The target was a bacterial DUF234 domain-containing protein.

Target sequence: MPPLGRTEDLARQWCFEHASRDTLGGVASTVRPTELPCREHRRGHELDVVVTETTSFAADRITAIGEAKSTEAPVDVPELERLEHLRGLLPAGKVGALPKLILFARSGFSAALVRLAGRRPDVELVHLGRLYGGD

Starting minibinder sequence: SRREYLEAVERFLDRLESDPRFKRLSKLPYTTRMVELLREMVAEAKTREQLKKLLRVFEKFADTLRGRYGLDVSKFGSEEVVEAYRRAV

Backbone model:
């Protein structure tokens, strides 16, 4: 079992090595971080996980994006809302179907977020602490 | 020539799919998708830009087969593909 590294590194590794096609919205060809420009602010937004599927002669498409949280507090609805905002910033030419939103947490998720995700097929919650910490 | 390049890719795929170690890998979503994709691209490629993308996709797949799955891609003709591409441009 590899030692636990940074949460975002574990999340990207999990996407490439373990995640299902349903979870990622496609078959991962690359999984990497990116920065998205923010026109209204002079800061880029960091995005920990971008899953891309290679296509034949059309543009490759982003099938999922995600954020990895290492905090002790459960990940909650505002983190999903932020990730939804970032989905809206993706270059239109690189998005086919609506990309999946994936939240990775080392410690867990609030009950409200779990209930919301259960109603949203475009939202996935991945508990990295449980998957890597306890076997 | 372009024909030689496309034929080199197809020979690679034919040899790969005949290999017993690859047969265990061929049920994975990634390997299934990439073989299907490369065969489609070989059948459809016409322009210089398309031939270039075919090489990029091929090289990514070959690198993954070697690095992640431990296959010796040279025995399937990976270098022949790259050399045939150079002659086709």
């Amino acid at each position: 079992m590899p030692p636990l590294g940074r949460t975002e590194d574990l999340a990207r590794q999990w996407c490439f090595e373990h995640a299902s096609r349903d979870t990622l919205g496609g078959v991962a060809s690359t999984v990497r971080p990116t920065e998205l420009p923010c026109r209204e602010h002079r800061r880029g937004h960091e995005l920990d996980v971008v899953v891309t599927e290679t296509t034949s002669f059309a543009a490759d498409r982003i099938t999922a994006i995600g954020e990895a949280k290492s905090t002790e507090a459960p990940v909650d609805v505002p983190e999903l809302e932020r990730l939804e905002h970032l989905r809206g910033l993706l270059p239109a030419g690189k998005v086919g179907a609506l990309p999946k939103l994936i939240l990775f947490a080392r410690s867990g998720f609030s009950a409200a977020l779990v209930r919301l995700a259960g109603r949203r097929p475009d939202v996935e919650l991945v508990h990295l602490g449980r998957l890597y910490g306890g076997d | 020539s372009r024909r030689e390049y496309l034929e080199a890719v197809e020979r690679f795929l034919d040899r790969l799919e005949s290999d017993p170690r690859f047969k265990r890998l061929s049920k994975l979503p990634y390997t299934t998708r990439m073989v299907e994709l490369l065969r489609e691209m070989v059948a459809e490629a016409k322009t210089r830009e398309q031939l270039k993308k075919l090489l990029r996709v091929f090289e990514k797949f070959a690198d993954t087969l070697r690095g992640r799955y431990g296959l010796d891609v040279s025995k399937f003709g990976s270098e022949e593909v790259v050399e045939a591409y150079r002659r086709a441009v």

Every structure described here was modelled, and every binding outcome was predicted from those models rather than measured.

## Step 1: Positions 53 and 63

The first swaps were Lys53→Arg and Asp63→Asn, in the binder's fourth helix. Lys53 lay along a target loop, hydrogen-bonding to the backbone of Thr55, Ser56 and Ala58, leaning on Ser56 and Phe57, and forming a salt bridge with Asp60. Asp63 had no lasting contact.

The pair could be thought of as an upgrade to predicted binding, and it became the running best. Arg53 kept the polar contacts, while the binder's Lys60 gained a hydrogen bond to target Thr54 and a salt bridge with Asp60. Arginine's broad, hydrogen-donating tip may have suited the exposed backbone, though Asn63, still out of contact, could have helped indirectly.

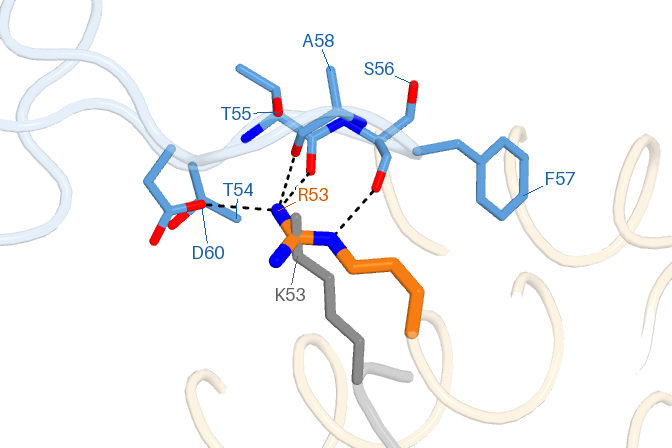
Lys53→Arg beside target Thr54 to Ala58 and Asp60, with the old side chain gray, the new one orange and target residues blue. These views use one predicted model apiece and draw its polar contacts as dashes; only those that persist from model to model count as bonds in the text.

## Step 2: Positions 29 and 53

Pro29→Arg, in the binder's third helix, came with Arg53→Lys. Pro29 only grazed target Val27, whereas Arg53 gripped the Thr55–Asp60 loop.

With these swapped in, the binder ended up weaker in the prediction. The model could not place it reliably, so neither swap could be singled out.

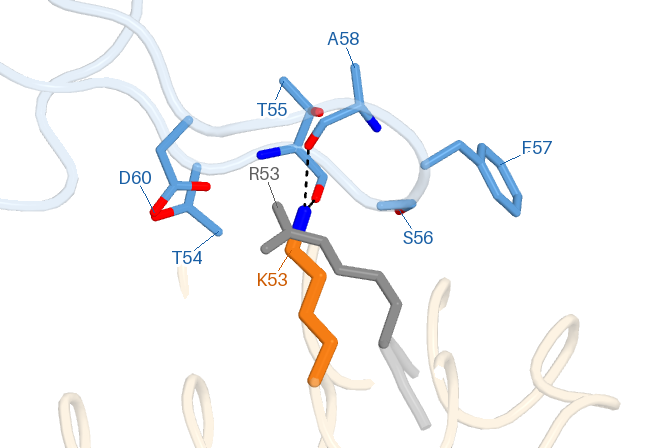
Arg53→Lys beside target Thr54 to Ala58 and Asp60.

## Step 3: Positions 29 and 33

Pro29→Arg was next paired with Arg33→Gly. Pro29 brushed target Val27, and Arg33 rested on Val27 while forming a salt bridge with target Glu53.

The substitutions reduced predicted affinity for the target. Arg29 made a backbone-to-backbone hydrogen bond with target Glu17 and met His18 and Ser20, and the binder's Leu28, Thr64 and Tyr69 gained contacts around Phe16 and Glu17. However, the Glu53 salt bridge vanished and the binder's Tyr30 left target Ser29. The gains apparently did not cover the losses.

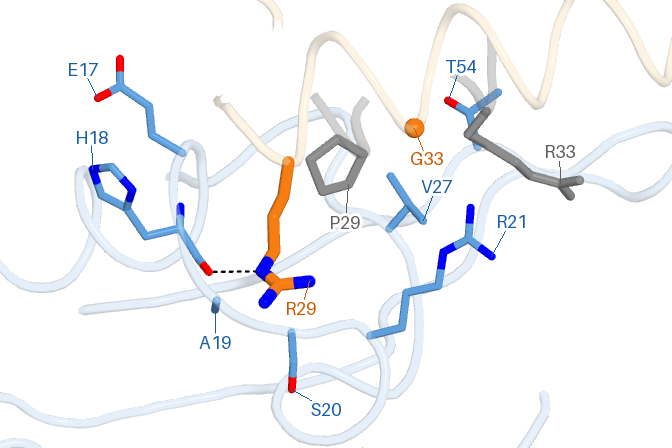
Pro29→Arg and Arg33→Gly with target Glu17 to Arg21, Val27 and Thr54.

## Step 4: Positions 33, 60 and 68

This step combined Arg33→Asp, Lys60→Arg and Arg68→Gln. On the target, Arg33 engaged Val27 and Glu53, Lys60 bonded to Thr54 and Asp60, and Arg68 lay against Phe16.

Together they made predicted binding much weaker, leaving no dependable pose. Asp33 may have been repelled by target Glu53, and losing two positive charges probably suited these acidic surroundings poorly.

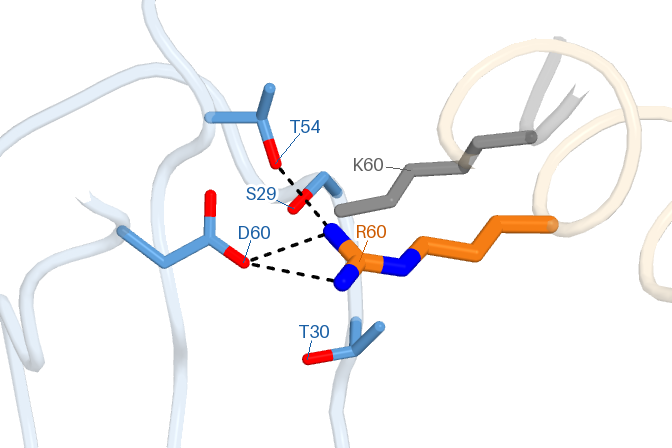
Lys60→Arg near target Ser29, Thr30, Thr54 and Asp60.

## Step 5: Positions 37, 53 and 68

The swaps were Leu37→Phe, Arg53→Ala and Arg68→Lys. Leu37 nestled against target Thr54, Thr55 and Ser56, Arg53 held the same loop, and Arg68 touched Phe16.

Here is what they did to this binder: they sharply lowered its predicted affinity. Its placement became uncertain. Alanine could supply neither arginine's hydrogen bonds nor its charge, a plausible cause, although the other swaps may have contributed.

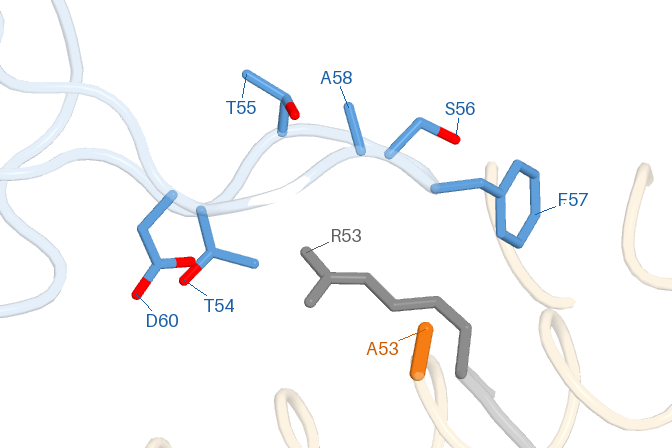
Arg53→Ala beside target Thr54 to Ala58 and Asp60.

## Step 6: Positions 29 and 53

Pro29→Phe was tried with Arg53→Lys, again altering the light touch on target Val27 and the bonds to the Thr55–Asp60 loop.

This amounted to a downgrade to predicted binding, with no trustworthy pose. Both returns to lysine had now fared worse, consistent with a preference for arginine, but each had also changed position 29.

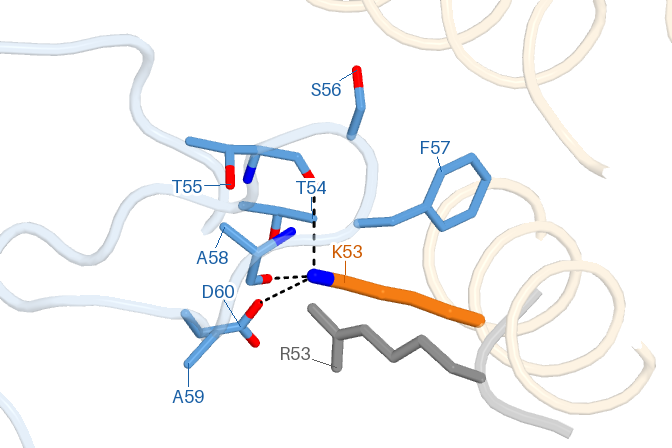
Arg53→Lys beside target Thr54 to Asp60.

## Step 7: Positions 44 and 50

Glu44→Arg and Gln50→Glu changed two binder residues near target Phe57. Glu44 skimmed the ring, and Gln50 sat against it.

With both swapped in, the design was predicted to bind about like the running best, which was retained. Both new side chains lay against Phe57. The ring probably met their hydrocarbon stems and cared little about the charges at their tips.

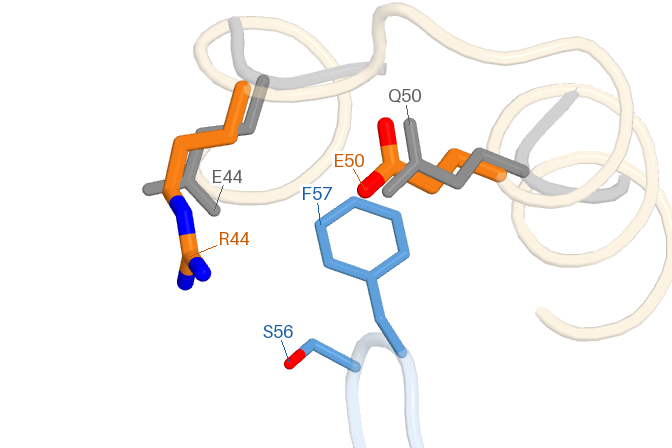
Gln50→Glu and Glu44→Arg around target Ser56 and Phe57.

## Step 8: Positions 41, 53 and 69

Next came Met41→Leu, Arg53→Tyr and Tyr69→Lys. Met41 pressed against target Ser56 and Phe57, Arg53 bonded to the surrounding loop, and Tyr69 grazed Phe16.

These substitutions greatly reduced predicted affinity, and the model settled on no clear arrangement. Tyrosine could not replace the salt bridge to target Asp60, which may have been part of the cost.

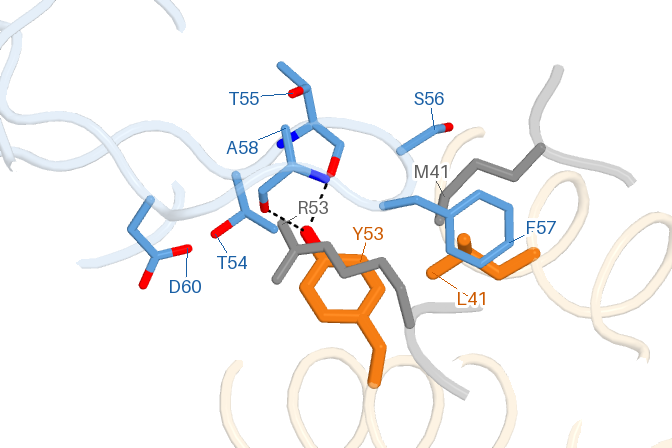
Arg53→Tyr and Met41→Leu beside target Thr54 to Ala58 and Asp60.

## Step 9: Positions 34 and 50

Met34→Tyr was combined with Gln50→Leu. Met34 touched target Thr54, and Gln50 touched Phe57.

The pair made predicted binding weaker. A rigid ring may have fitted poorly where flexible methionine had been, but without a reliable pose the cause stayed open.

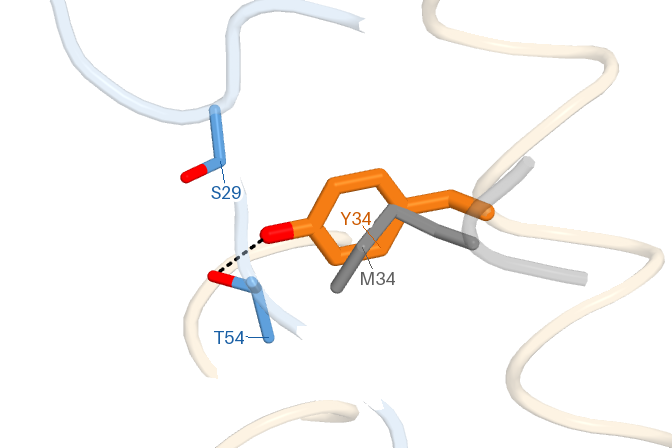
Met34→Tyr near target Ser29 and Thr54.

## Step 10: Positions 33, 37 and 57

The swaps were Arg33→Tyr, Leu37→Ala and Val57→Arg. Arg33 met target Val27 and Glu53, Leu37 covered Thr54 to Ser56, and Val57 sat against Thr54.

Their effect on this binder was a steep fall in predicted affinity, with no well-defined complex. Shrinking one nonpolar side chain and making another long and charged probably spoiled the fit around target Thr54.

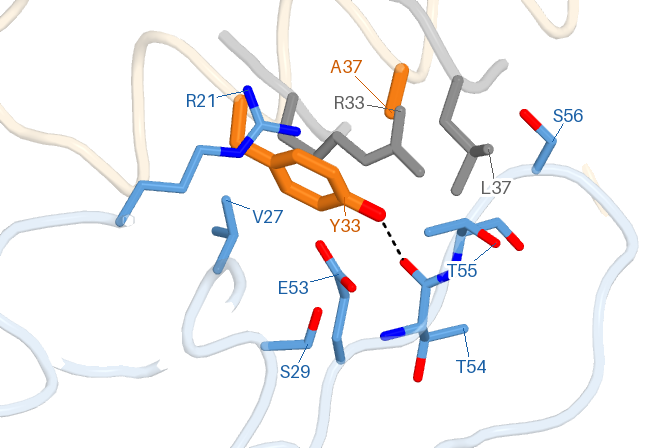
Arg33→Tyr and Leu37→Ala with target Arg21, Val27, Ser29 and Glu53 to Ser56.

## Step 11: Positions 37, 41 and 69

Leu37→Phe, Met41→Leu and Tyr69→Phe were tried together. Leu37 and Met41 lined the target's Thr54–Phe57 stretch, and Tyr69 lightly touched Phe16.

Though chemically conservative, the set was a large downgrade to predicted binding, and the binder's position was unresolved. A ring at 37 and a branched chain at 41 may have crowded the loop, but neither was tested alone.

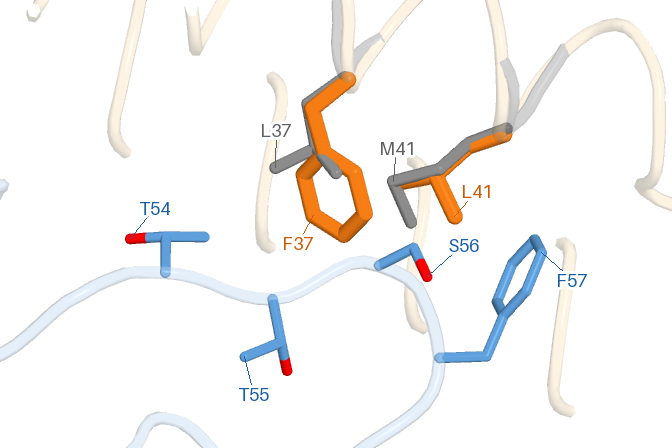
Leu37→Phe and Met41→Leu beside target Thr54 to Phe57, with the variant laid onto the earlier design's pose.

## Step 12: Positions 29, 33 and 41

Pro29→Arg and Arg33→Gly returned, now with Met41→Gly. Pro29 and Arg33 bordered target Val27, Arg33 paired with Glu53, and Met41 leaned on Ser56 and Phe57.

With all three swapped in, the design ended up a far stronger predicted binder and became the running best. Arg29 lay along target Glu17 to Ser20 and bonded to Glu17 backbone to backbone, a contact in which proline could never have been the donor. The binder's Glu36 gained a salt bridge with target Arg21, Met34 reached Ser29, and Leu37 traded Thr54 and Ser56 for Val27. Arg53 lost its bond to target Thr55.

Only Met41→Gly separated this design from that of step 3, so it made the difference in this background. Since both glycines made little contact, removing bulk probably let the helix settle into a better position.

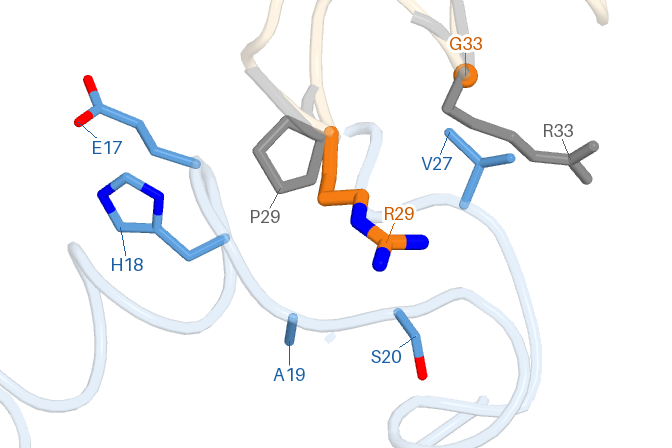
Pro29→Arg and Arg33→Gly with target Glu17 to Ser20 and Val27, with the old binder laid onto the new pose.

## Step 13: Positions 28 and 40

Leu28→Ala was paired with Glu40→Asp. Leu28, in a binder loop, rested against target Glu17, while Glu40 skimmed Phe57.

The substitutions greatly reduced predicted affinity. Ala28 hardly reached Glu17. Asp40 met Phe57 and the binder's Arg53 bonded to that residue's backbone, but Gln50 lost the ring. Leucine's bulk may have been needed against the target helix, or aspartate may have unsettled the Phe57 contacts.

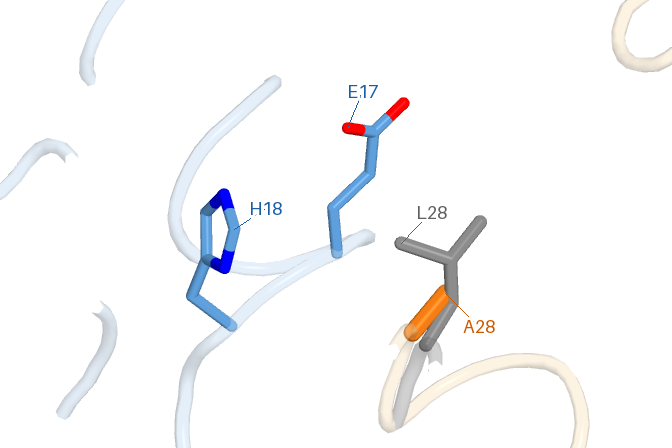
Leu28→Ala beside target Glu17 and His18.

## Step 14: Positions 36 and 37

Glu36→Leu came with Leu37→Thr. Glu36 formed the salt bridge with target Arg21, and Leu37 spanned Val27 and Thr55.

These swaps made predicted binding much weaker. Leu36 only brushed Arg21, and Thr37 kept Thr55 but lost Val27. Giving up a charge pair and a nonpolar contact together was the likely reason.

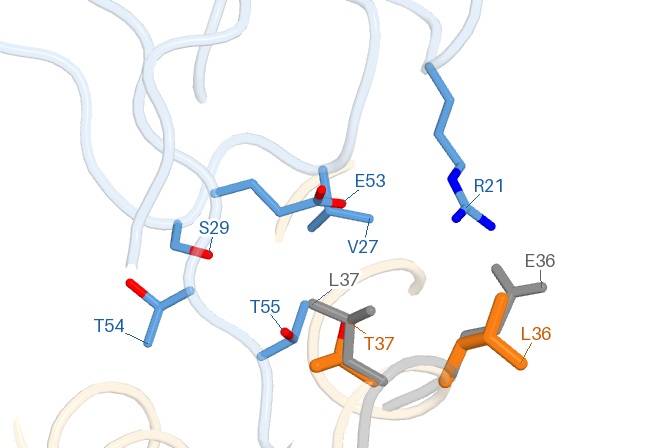
Leu37→Thr and Glu36→Leu with target Arg21, Val27, Ser29 and Glu53 to Thr55.

## Step 15: Positions 34 and 40

The swaps were Met34→Gln and Glu40→Ala. Met34 lay against target Val27 and Ser29, and Glu40 made only glancing contact with Phe57.

Here is what the pair did: it raised predicted affinity, giving a new running best. Gln34 left Val27 but hydrogen-bonded to Ser29, while Ala40 still just grazed Phe57. An amide plausibly suited that polar strand residue better than methionine, though helix-friendly alanine may also have helped.

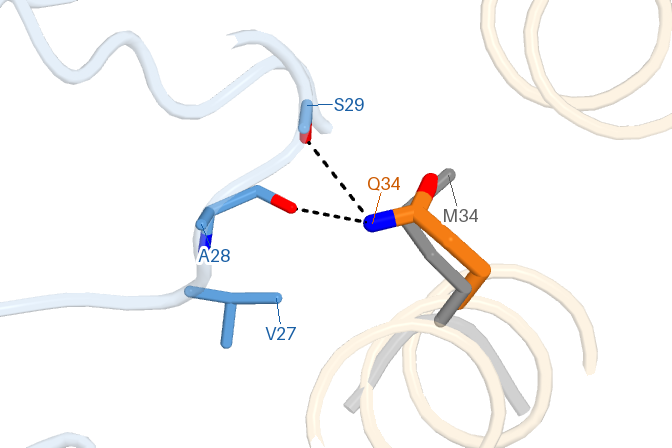
Met34→Gln beside target Val27, Ala28 and Ser29.

## Step 16: Positions 28 and 44

Leu28→Gln was combined with Glu44→Pro. Leu28 sat against target Glu17, and Glu44 against Phe57.

This proved a large downgrade to predicted binding. Gln28 held no lasting contact, and Pro44 scarcely met Phe57. Despite new contacts with target Glu53 and Ser56, the binder's Gln50 lost Phe57 and its Arg56 lost a salt bridge with Asp60. Proline may have distorted the helix, and replacing Leu28 had again accompanied a steep decline.

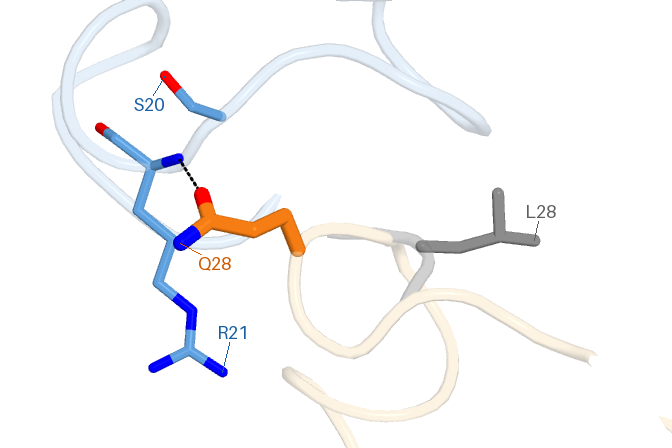
Leu28→Gln near target Ser20 and Arg21, with the old binder laid onto the new pose.

## What the predictions favored

The best design came from step 15 and carried Pro29→Arg, Arg33→Gly, Met34→Gln, Glu40→Ala, Met41→Gly, Lys53→Arg and Asp63→Asn. It had a confidently modelled interface and was predicted to bind far better than the start.

Final sequence: SRREYLEAVERFLDRLESDPRFKRLSKLRYTTGQVELLRAGVAEAKTREQLKRLLRVFEKFANTLRGRYGLDVSKFGSEEVVEAYRRAV

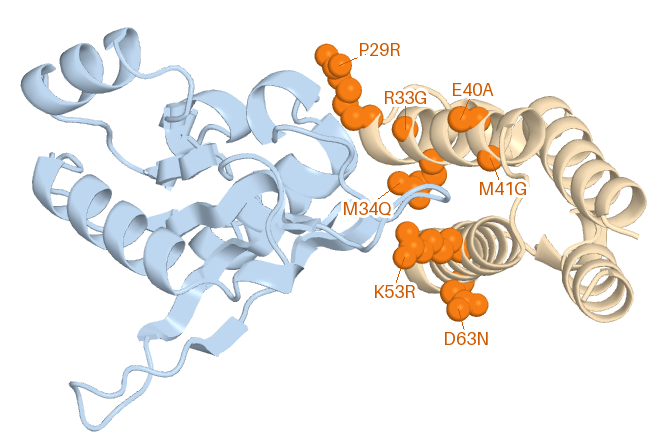
The whole final complex, with the target pale blue, the binder pale orange and the side chains that differ from the start shown as orange spheres.

At the target's Phe16–Arg21 stretch, the predictions favored a bulky nonpolar Leu28 against Glu17, backbone hydrogen bonds from the binder's Arg29 and Tyr30, and an acidic Glu36 facing Arg21. The binder's Thr64 and Arg68 covered Phe16, while Arg68 and Tyr69 made polar contacts with Glu17.

In the middle, they favored a hydrogen-bonding Gln34 for target Ser29, a medium-sized nonpolar Leu37 for Val27 and Thr55, and glycines at 33 and 41 in combination with Arg29. Along the target's Thr54–Asp60 loop, they favored the binder's Arg53 for backbone bonding, a positive Arg56 for Asp60, and Val57 and Lys60 against Thr54. Positions 44 and 50 flanked target Phe57 and tolerated a joint change of charge.

The changes to avoid, although always tested alongside others, were replacing Arg53 or Leu28, altering the size of Leu37, removing the charge at 36, and putting proline into the helix at 44.